# Substitutions in a minibinder against an MT0933-like antitoxin

The target is a bacterial MT0933-like antitoxin protein.

Target sequence: MSQLGQLKGQIESIAQQAKSTGGQLSAFKAKFSQAAGQVQSTIGGSAQSKDKEVVQAIQDAQSKVDAAVEALNQAARVAAAYGQSL

Starting binder sequence: SKEKEKLREIAEKIEKSRELTLDVAAFIAKKMFGEKAAEVILEHAEKHDYDAREELAKAMGGDEEMADIFQSLLNLIKNAYEQKKKVEKELQ

Structure prediction before any mutation:
Amino acid sequence: MSQLGQLKGQIESIAQQAKSTGGQLSAFKAKFSQAAGQVQSTIGGSAQSKDKEVVQAIQDAQSKVDAAVEALNQAARVAAAYGQSL
Amino acid sequence: SKEKEKLREIAEKIEKSRELTLDVAAFIAKKMFGEKAAEVILEHAEKHDYDAREELAKAMGGDEEMADIFQSLLNLIKNAYEQKKKVEKELQ
């Protein structure tokens, strides 16, 4: 396999891995929603500020997850386009 | 060159995702389980030693399900680190 063929394969593999990682990370949003629900069940009508802070922080993390997924999607798109150009 | 510019762009985007994923993992672990859980995550990522399952479970009060979740996030961080290294090797 040529050096260019090896580079093309590596870049295309990176593109596929970035896309897969993005999908897996996006799926963790449901797990974080479960964690927020568990905290809400625990406080059950209690207004403890620490528990509310945890629920709010998990909700804020949803937008951070979206940003991380978008960065991976951008890496996948750039890598896929570059690999196809080789 | 143009090839090196594309490789730098790929590496930069992978690194951005790695940083964001690590920040999310540490932030949630700290809020849910306290400083020690976040420290386990950050220290393992800093040393590139991504097998933290037992330490995570311990820091999370023995919650094996949550330890599995955070270990999976560390594995994603590991994958991004390794992908970035592969790209950087092509830059030489």
């Amino acid at each position: 396999m040529s050096q260019l063929g090896q580079l093309k394969g590596q870049i295309e593999s990176i593109a596929q891995q970035a896309k897969s990682t993005g999908g897996q990370l996006s799926a963790f949003k449901a797990k974080f929603s479960q964690a927020a629900g568990q905290v809400q069940s625990t406080i059950g009508g209690s207004a403890q500020s620490k528990d509310k802070e945890v629920v709010q922080a998990i909700q804020d993390a949803q937008s951070k997850v979206d940003a991380a997924v978008e960065a991976l999607n951008q890496a996948a798109r750039v890598a896929a386009a570059y690999g196809q150009s080789l | 060159s143009k090839e090196k510019e594309k490789l730098r762009e790929i590496a930069e985007k992978i690194e951005k995702s790695r940083e964001l994923t690590l920040d999310v993992a540490a932030f949630i672990a700290k809020k849910m389980f306290g400083e020690k859980a976040a420290e386990v995550i950050l220290e393992h990522a800093e040393k590139h030693d991504y097998d933290a399952r037992e330490e995570l479970a311990k820091a999370m009060g023995g919650d094996e399900e949550m330890a599995d979740i955070f270990q999976s996030l560390l594995n994603l961080i590991k994958n991004a680190y390794e992908q970035k290294k592969k790209v950087e090797k092509e830059l030489q």

All structures and changes in binding are computed predictions, not measurements.

## 1. K to N at position 13

Binder K13, in helix 1, hydrogen-bonds to target Q74 and lies against A75 and V78. The substitution leaves a stronger predicted binder, which becomes the reference. N13 still touches target Q74 and A75 but gives up V78 and the hydrogen bond, so a compact polar group may matter more here than reach.

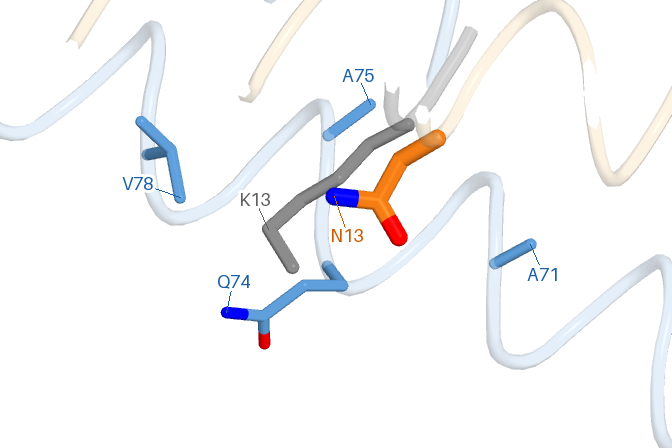
K to N at position 13, with the old side chain gray, the new one orange and target A71, Q74, A75 and V78 blue. These views use one predicted model apiece and draw its polar contacts as dashes; only those that persist from model to model count as bonds in the text.

## 2. I to L at position 28

Binder I28, in helix 1, contacts target F32, I58 and A61. The predicted interaction benefits, and the substitution is carried forward. L28 keeps these partners and adds target A57, probably because leucine, branching farther from the backbone, fits this hydrophobic patch better.

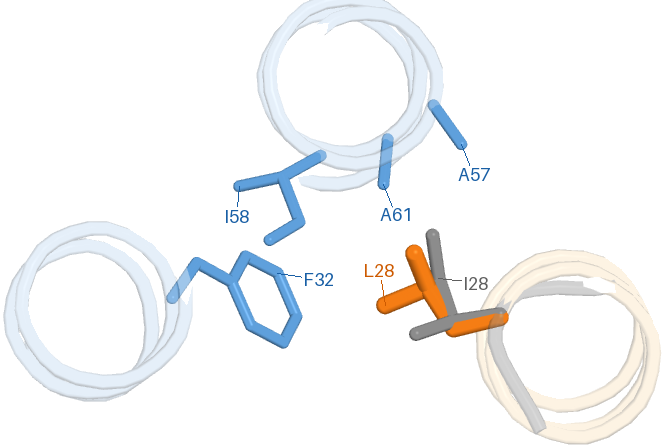
I to L at position 28, beside target F32, A57, I58 and A61.

## 3. L to V at position 7 and L to K at position 76

Binder L7, in helix 1, touches target Y82, while binder L76, in helix 4, meets target Q24 and L25. Predicted binding is sharply down, and the reference stands. The candidate cannot be placed reliably on the target. A charge beside target L25 is a plausible cause, but neither substitution is tested alone.

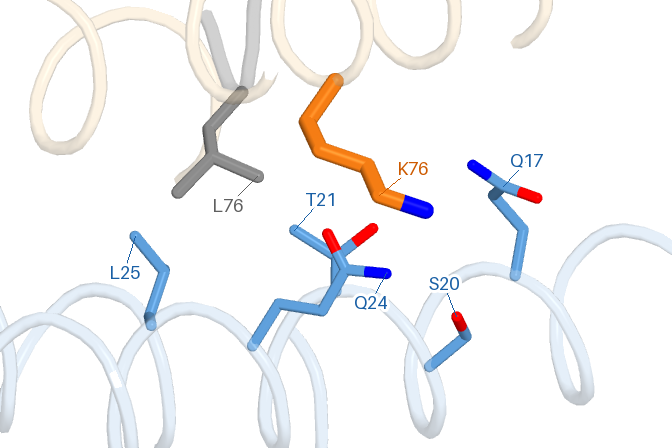
L to K at position 76, near target T21, Q24 and L25.

## 4. S to T at position 17

Binder S17 hydrogen-bonds to the backbone of target A68 and touches L72. Of the two designs, the reference is by far the better predicted binder and is retained. No dependable bound arrangement emerges for the candidate, perhaps because threonine's extra methyl group cannot fit between closely packed helices.

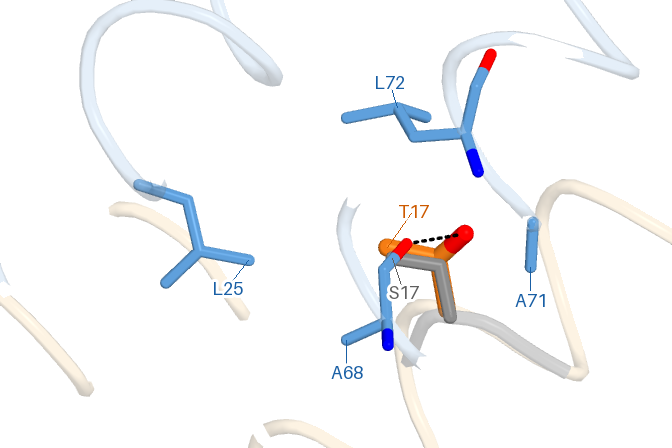
S to T at position 17, near target L25, A68, A71 and L72.

## 5. L to V at position 28

Binder L28 rests against target F32, A57, I58 and A61. The candidate's modelled grip is looser than before, so leucine stays. V28 reaches only target F32, although binder M32 and I69 gain target A35 and K31, respectively. Valine appears too short to cover the patch.

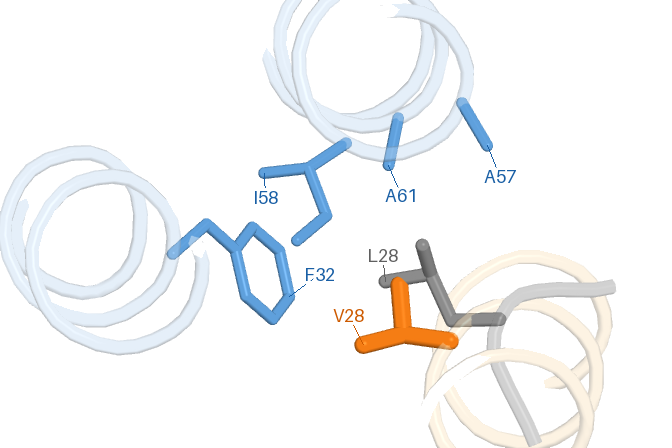
L to V at position 28, beside target F32, A57, I58 and A61.

## 6. N to K at position 13 and I to E at position 69

Binder N13 contacts target Q74 and A75, and binder I69, in helix 4, contacts target F28. The predicted association is weaker than in the reference, and neither substitution is kept. K13 regains its hydrogen bond, and E69 forms a salt bridge with target K31, but binder S17 loses its hold on target A68. The first candidate suggests that lysine contributes to the decline, while the effect of E69 is unresolved.

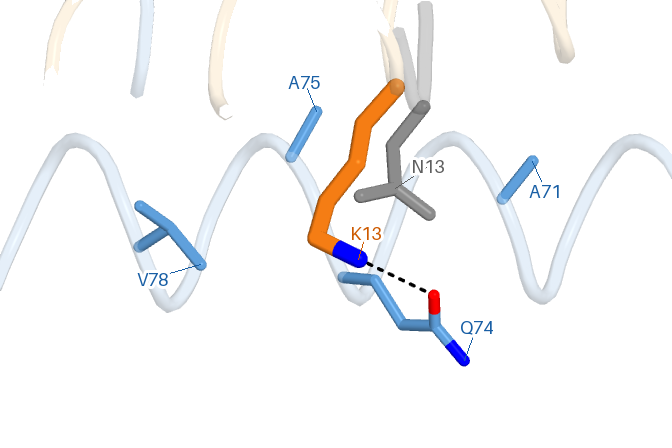
N to K at position 13, with target A71, Q74, A75 and V78.

## 7. N to S at position 13

Binder N13 sits against target Q74 and A75. Serine leaves a weaker predicted binder and is not adopted. S13 touches only target A75, suggesting that it is too small to span both neighbors.

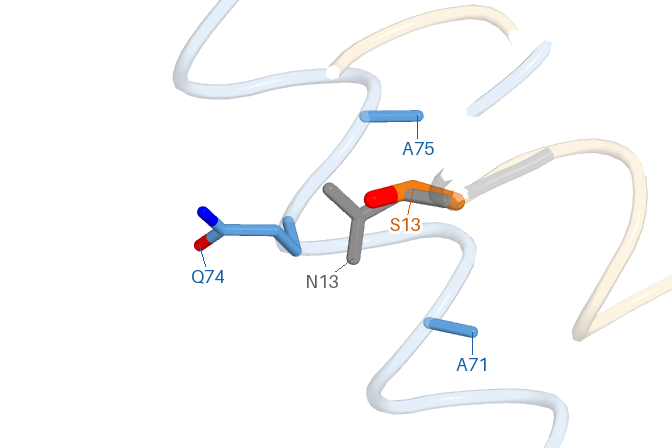
N to S at position 13, with target A71, Q74 and A75.

## 8. E to F at position 9 and E to D at position 90

Binder E9 hydrogen-bonds to target Q74 and touches V78, while binder E90 meets target L7. The predicted interaction is essentially unaffected, and the reference remains. F9 lies against both partners without the hydrogen bond, D90 keeps its contact, and binder N13 loses target Q74. Aromatic packing may offset the losses, though the substitutions are not separated.

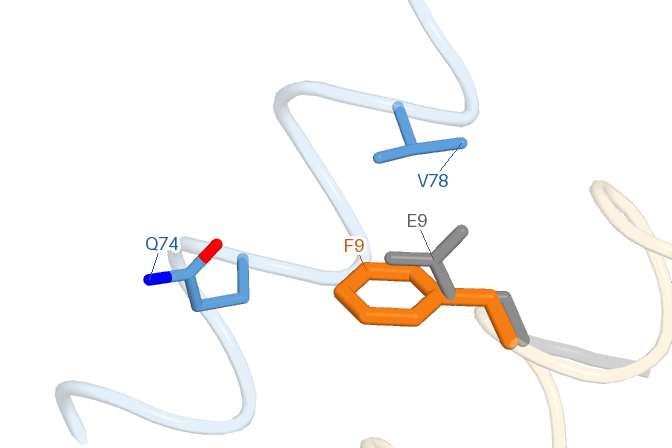
E to F at position 9, beside target Q74 and V78.

## 9. K to Q at position 86

Binder K86, in helix 4, only grazes target I14 and Q17. Predicted binding is about flat, so lysine stays. Q86 settles against target I14, while binder L28 loses target A57. Position 86 seems peripheral enough to accept either polar residue.

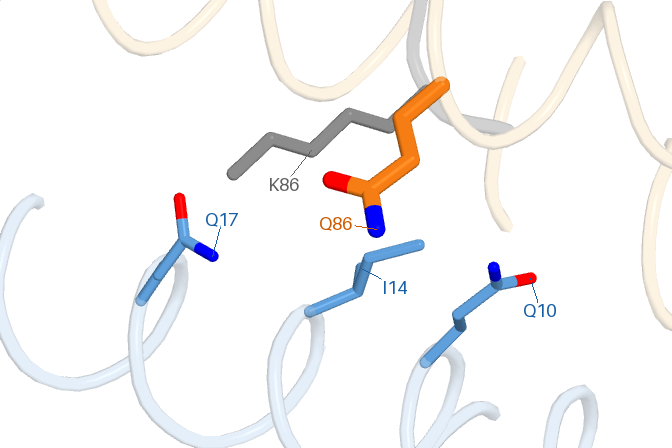
K to Q at position 86, near target Q10, I14 and Q17.

## 10. L to A at position 20

Binder L20, in helix 1, covers target A67 and A68. Between reference and candidate, the reference is predicted to bind much better and is kept. A20 reaches only target A68, which binder S17 no longer touches or hydrogen-bonds to. A new salt bridge from binder D23 to target K64 does not compensate. The small target alanines probably need a bulky partner to fill the space above them.

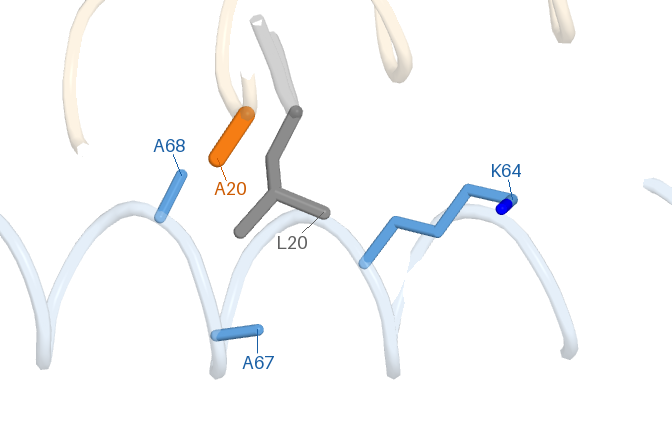
L to A at position 20, beside target K64, A67 and A68.

## 11. V to N at position 24

Binder V24 nestles among target A61, K64 and V65. The candidate's computed hold is looser, and valine is retained. N24 hydrogen-bonds to the backbone of target A61 but loses V65. That bond probably does not repay the cost of burying an amide in a largely nonpolar site.

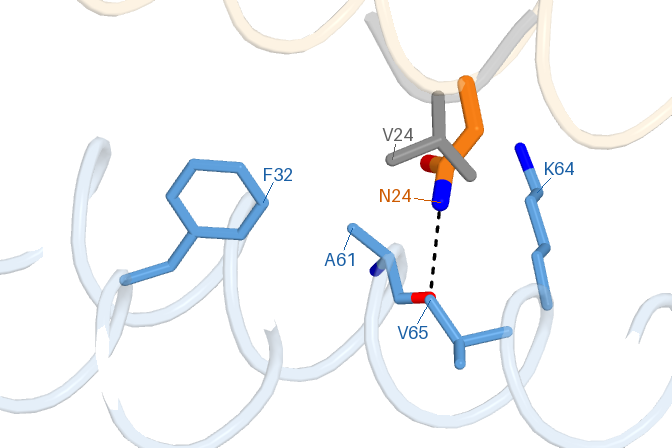
V to N at position 24, with target F32, A61, K64 and V65.

## 12. N to L at position 13

Binder N13 touches target Q74 and A75. Binding is expected to be far weaker than in the reference, which stands. L13 keeps both partners, so its own contacts do not explain the drop. Farther away, binder L28 loses target A57 and I58, while binder F27 and M32 gain target D60 and A36, possibly reflecting a shifted helix.

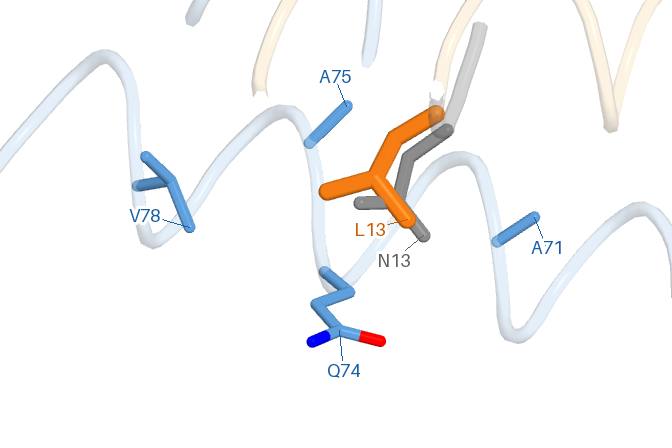
N to L at position 13, with target A71, Q74, A75 and V78.

## 13. L to I at position 73

Binder L73, in helix 4, leans on target F28. Isoleucine leaves a much weaker predicted binder and is dropped. I73 still meets target F28, but binder L28 loses target A57 and I58, and binder K31 also loses A57. Branching next to the backbone may disturb how the binder seats.

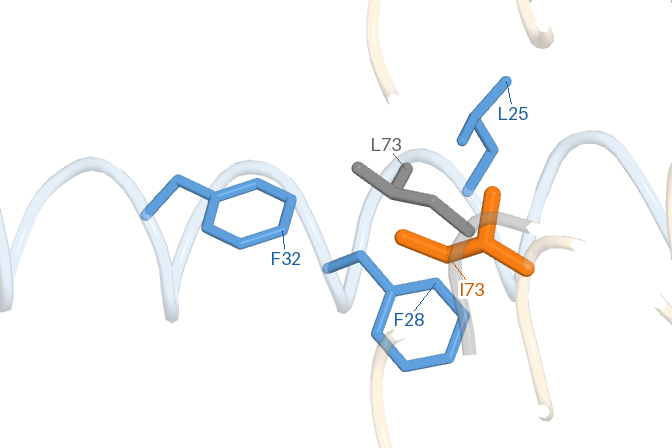
L to I at position 73, near target L25, F28 and F32.

## 14. A to D at position 80

Binder A80, in helix 4, has no consistent target contact. The modelled interaction benefits, and this candidate becomes the reference. D80 only brushes target T21 and L72. Binder N13 gains target A71, while binder S17 loses its hydrogen bond. These contacts offer no clear reason for the gain.

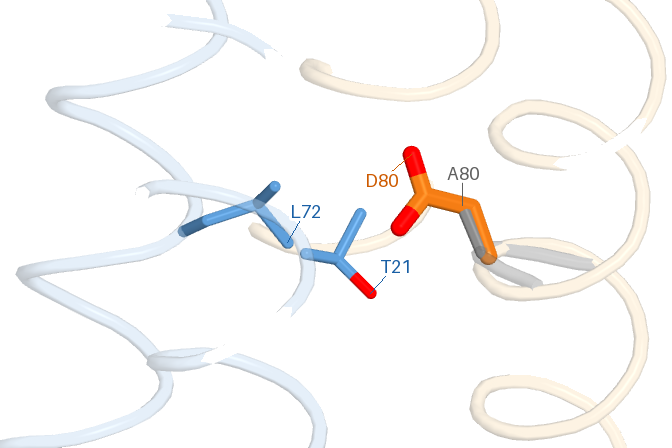
A to D at position 80, near target T21 and L72.

## 15. L to G at position 73 and E to L at position 90

Binder L73 contacts target F28, and binder E90, at the end of helix 4, contacts target L7. Predicted binding is up, and both substitutions are carried forward. G73 scarcely reaches target F28, L90 spans target L7 and I11, and binder I69 gains target K31. Added hydrophobic contact at 90 or reduced crowding at 73 could be responsible, but neither is isolated.

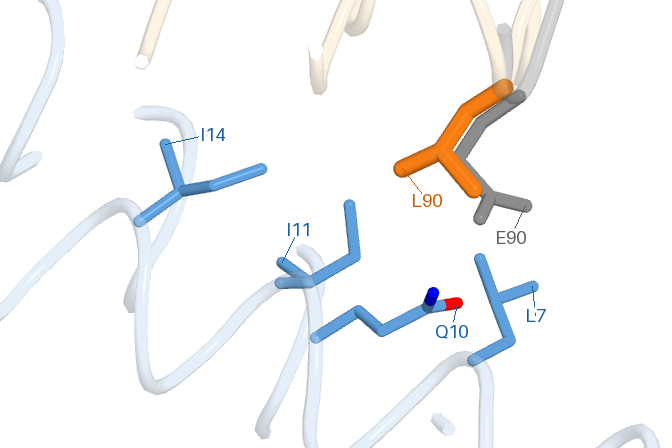
E to L at position 90, with target L7, Q10, I11 and I14.

## 16. Q to Y at position 83

Binder Q83, in helix 4, lies against target Q17. The candidate's predicted grip is far looser than before, so glutamine stays. Y83 has the same partner, leaving the loss unexplained by contacts, although the rigid ring may be too bulky here.

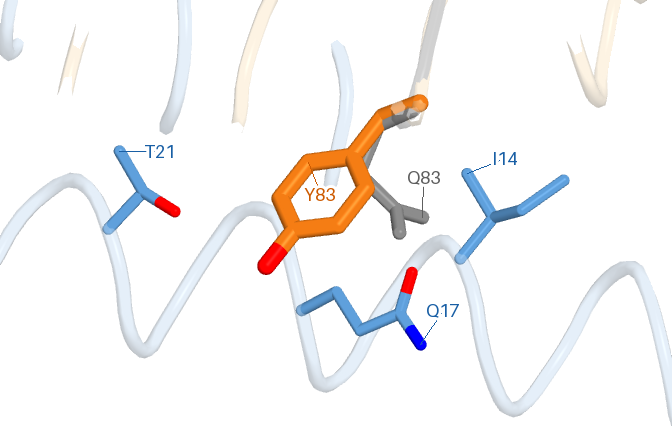
Q to Y at position 83, near target I14, Q17 and T21.

## Final design and what the predictions favor

The best design is candidate 15, which carries N13, L28, G73, D80 and L90. It is predicted to bind far better than the starting design, with a confidently modelled interface.

Final binder sequence: SKEKEKLREIAENIEKSRELTLDVAAFLAKKMFGEKAAEVILEHAEKHDYDAREELAKAMGGDEEMADIFQSGLNLIKNDYEQKKKVEKLLQ

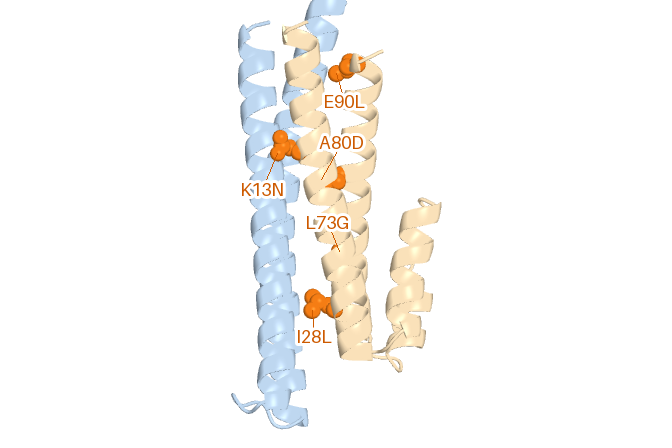
The final complex, with the target pale blue, the binder pale orange and side chains that differ from the start as orange spheres.

The predictions favor a largely hydrophobic face on binder helices 1 and 4. On helix 1, that means leucine at 20 over target A67 and A68, valine at 24 against target V65, and leucine at 28 beside target F32 and A61. Two polar positions are also selective: 13 prefers asparagine to lysine, serine or leucine, and 17 prefers serine to threonine.

On helix 4, the favored design keeps I69 and L76 against target F28, and Q83 against target Q17. It adds aspartate at 80 and, as a pair, glycine at 73 and leucine at 90. Binder positions 9 and 86 appear more tolerant.

The predictions disfavor shortening the side chains at 20 or 28, and placing asparagine at 24, isoleucine at 73, tyrosine at 83 or, less certainly, lysine at 76. Across these candidates, side-chain fit appears to count for more than an added hydrogen bond or salt bridge.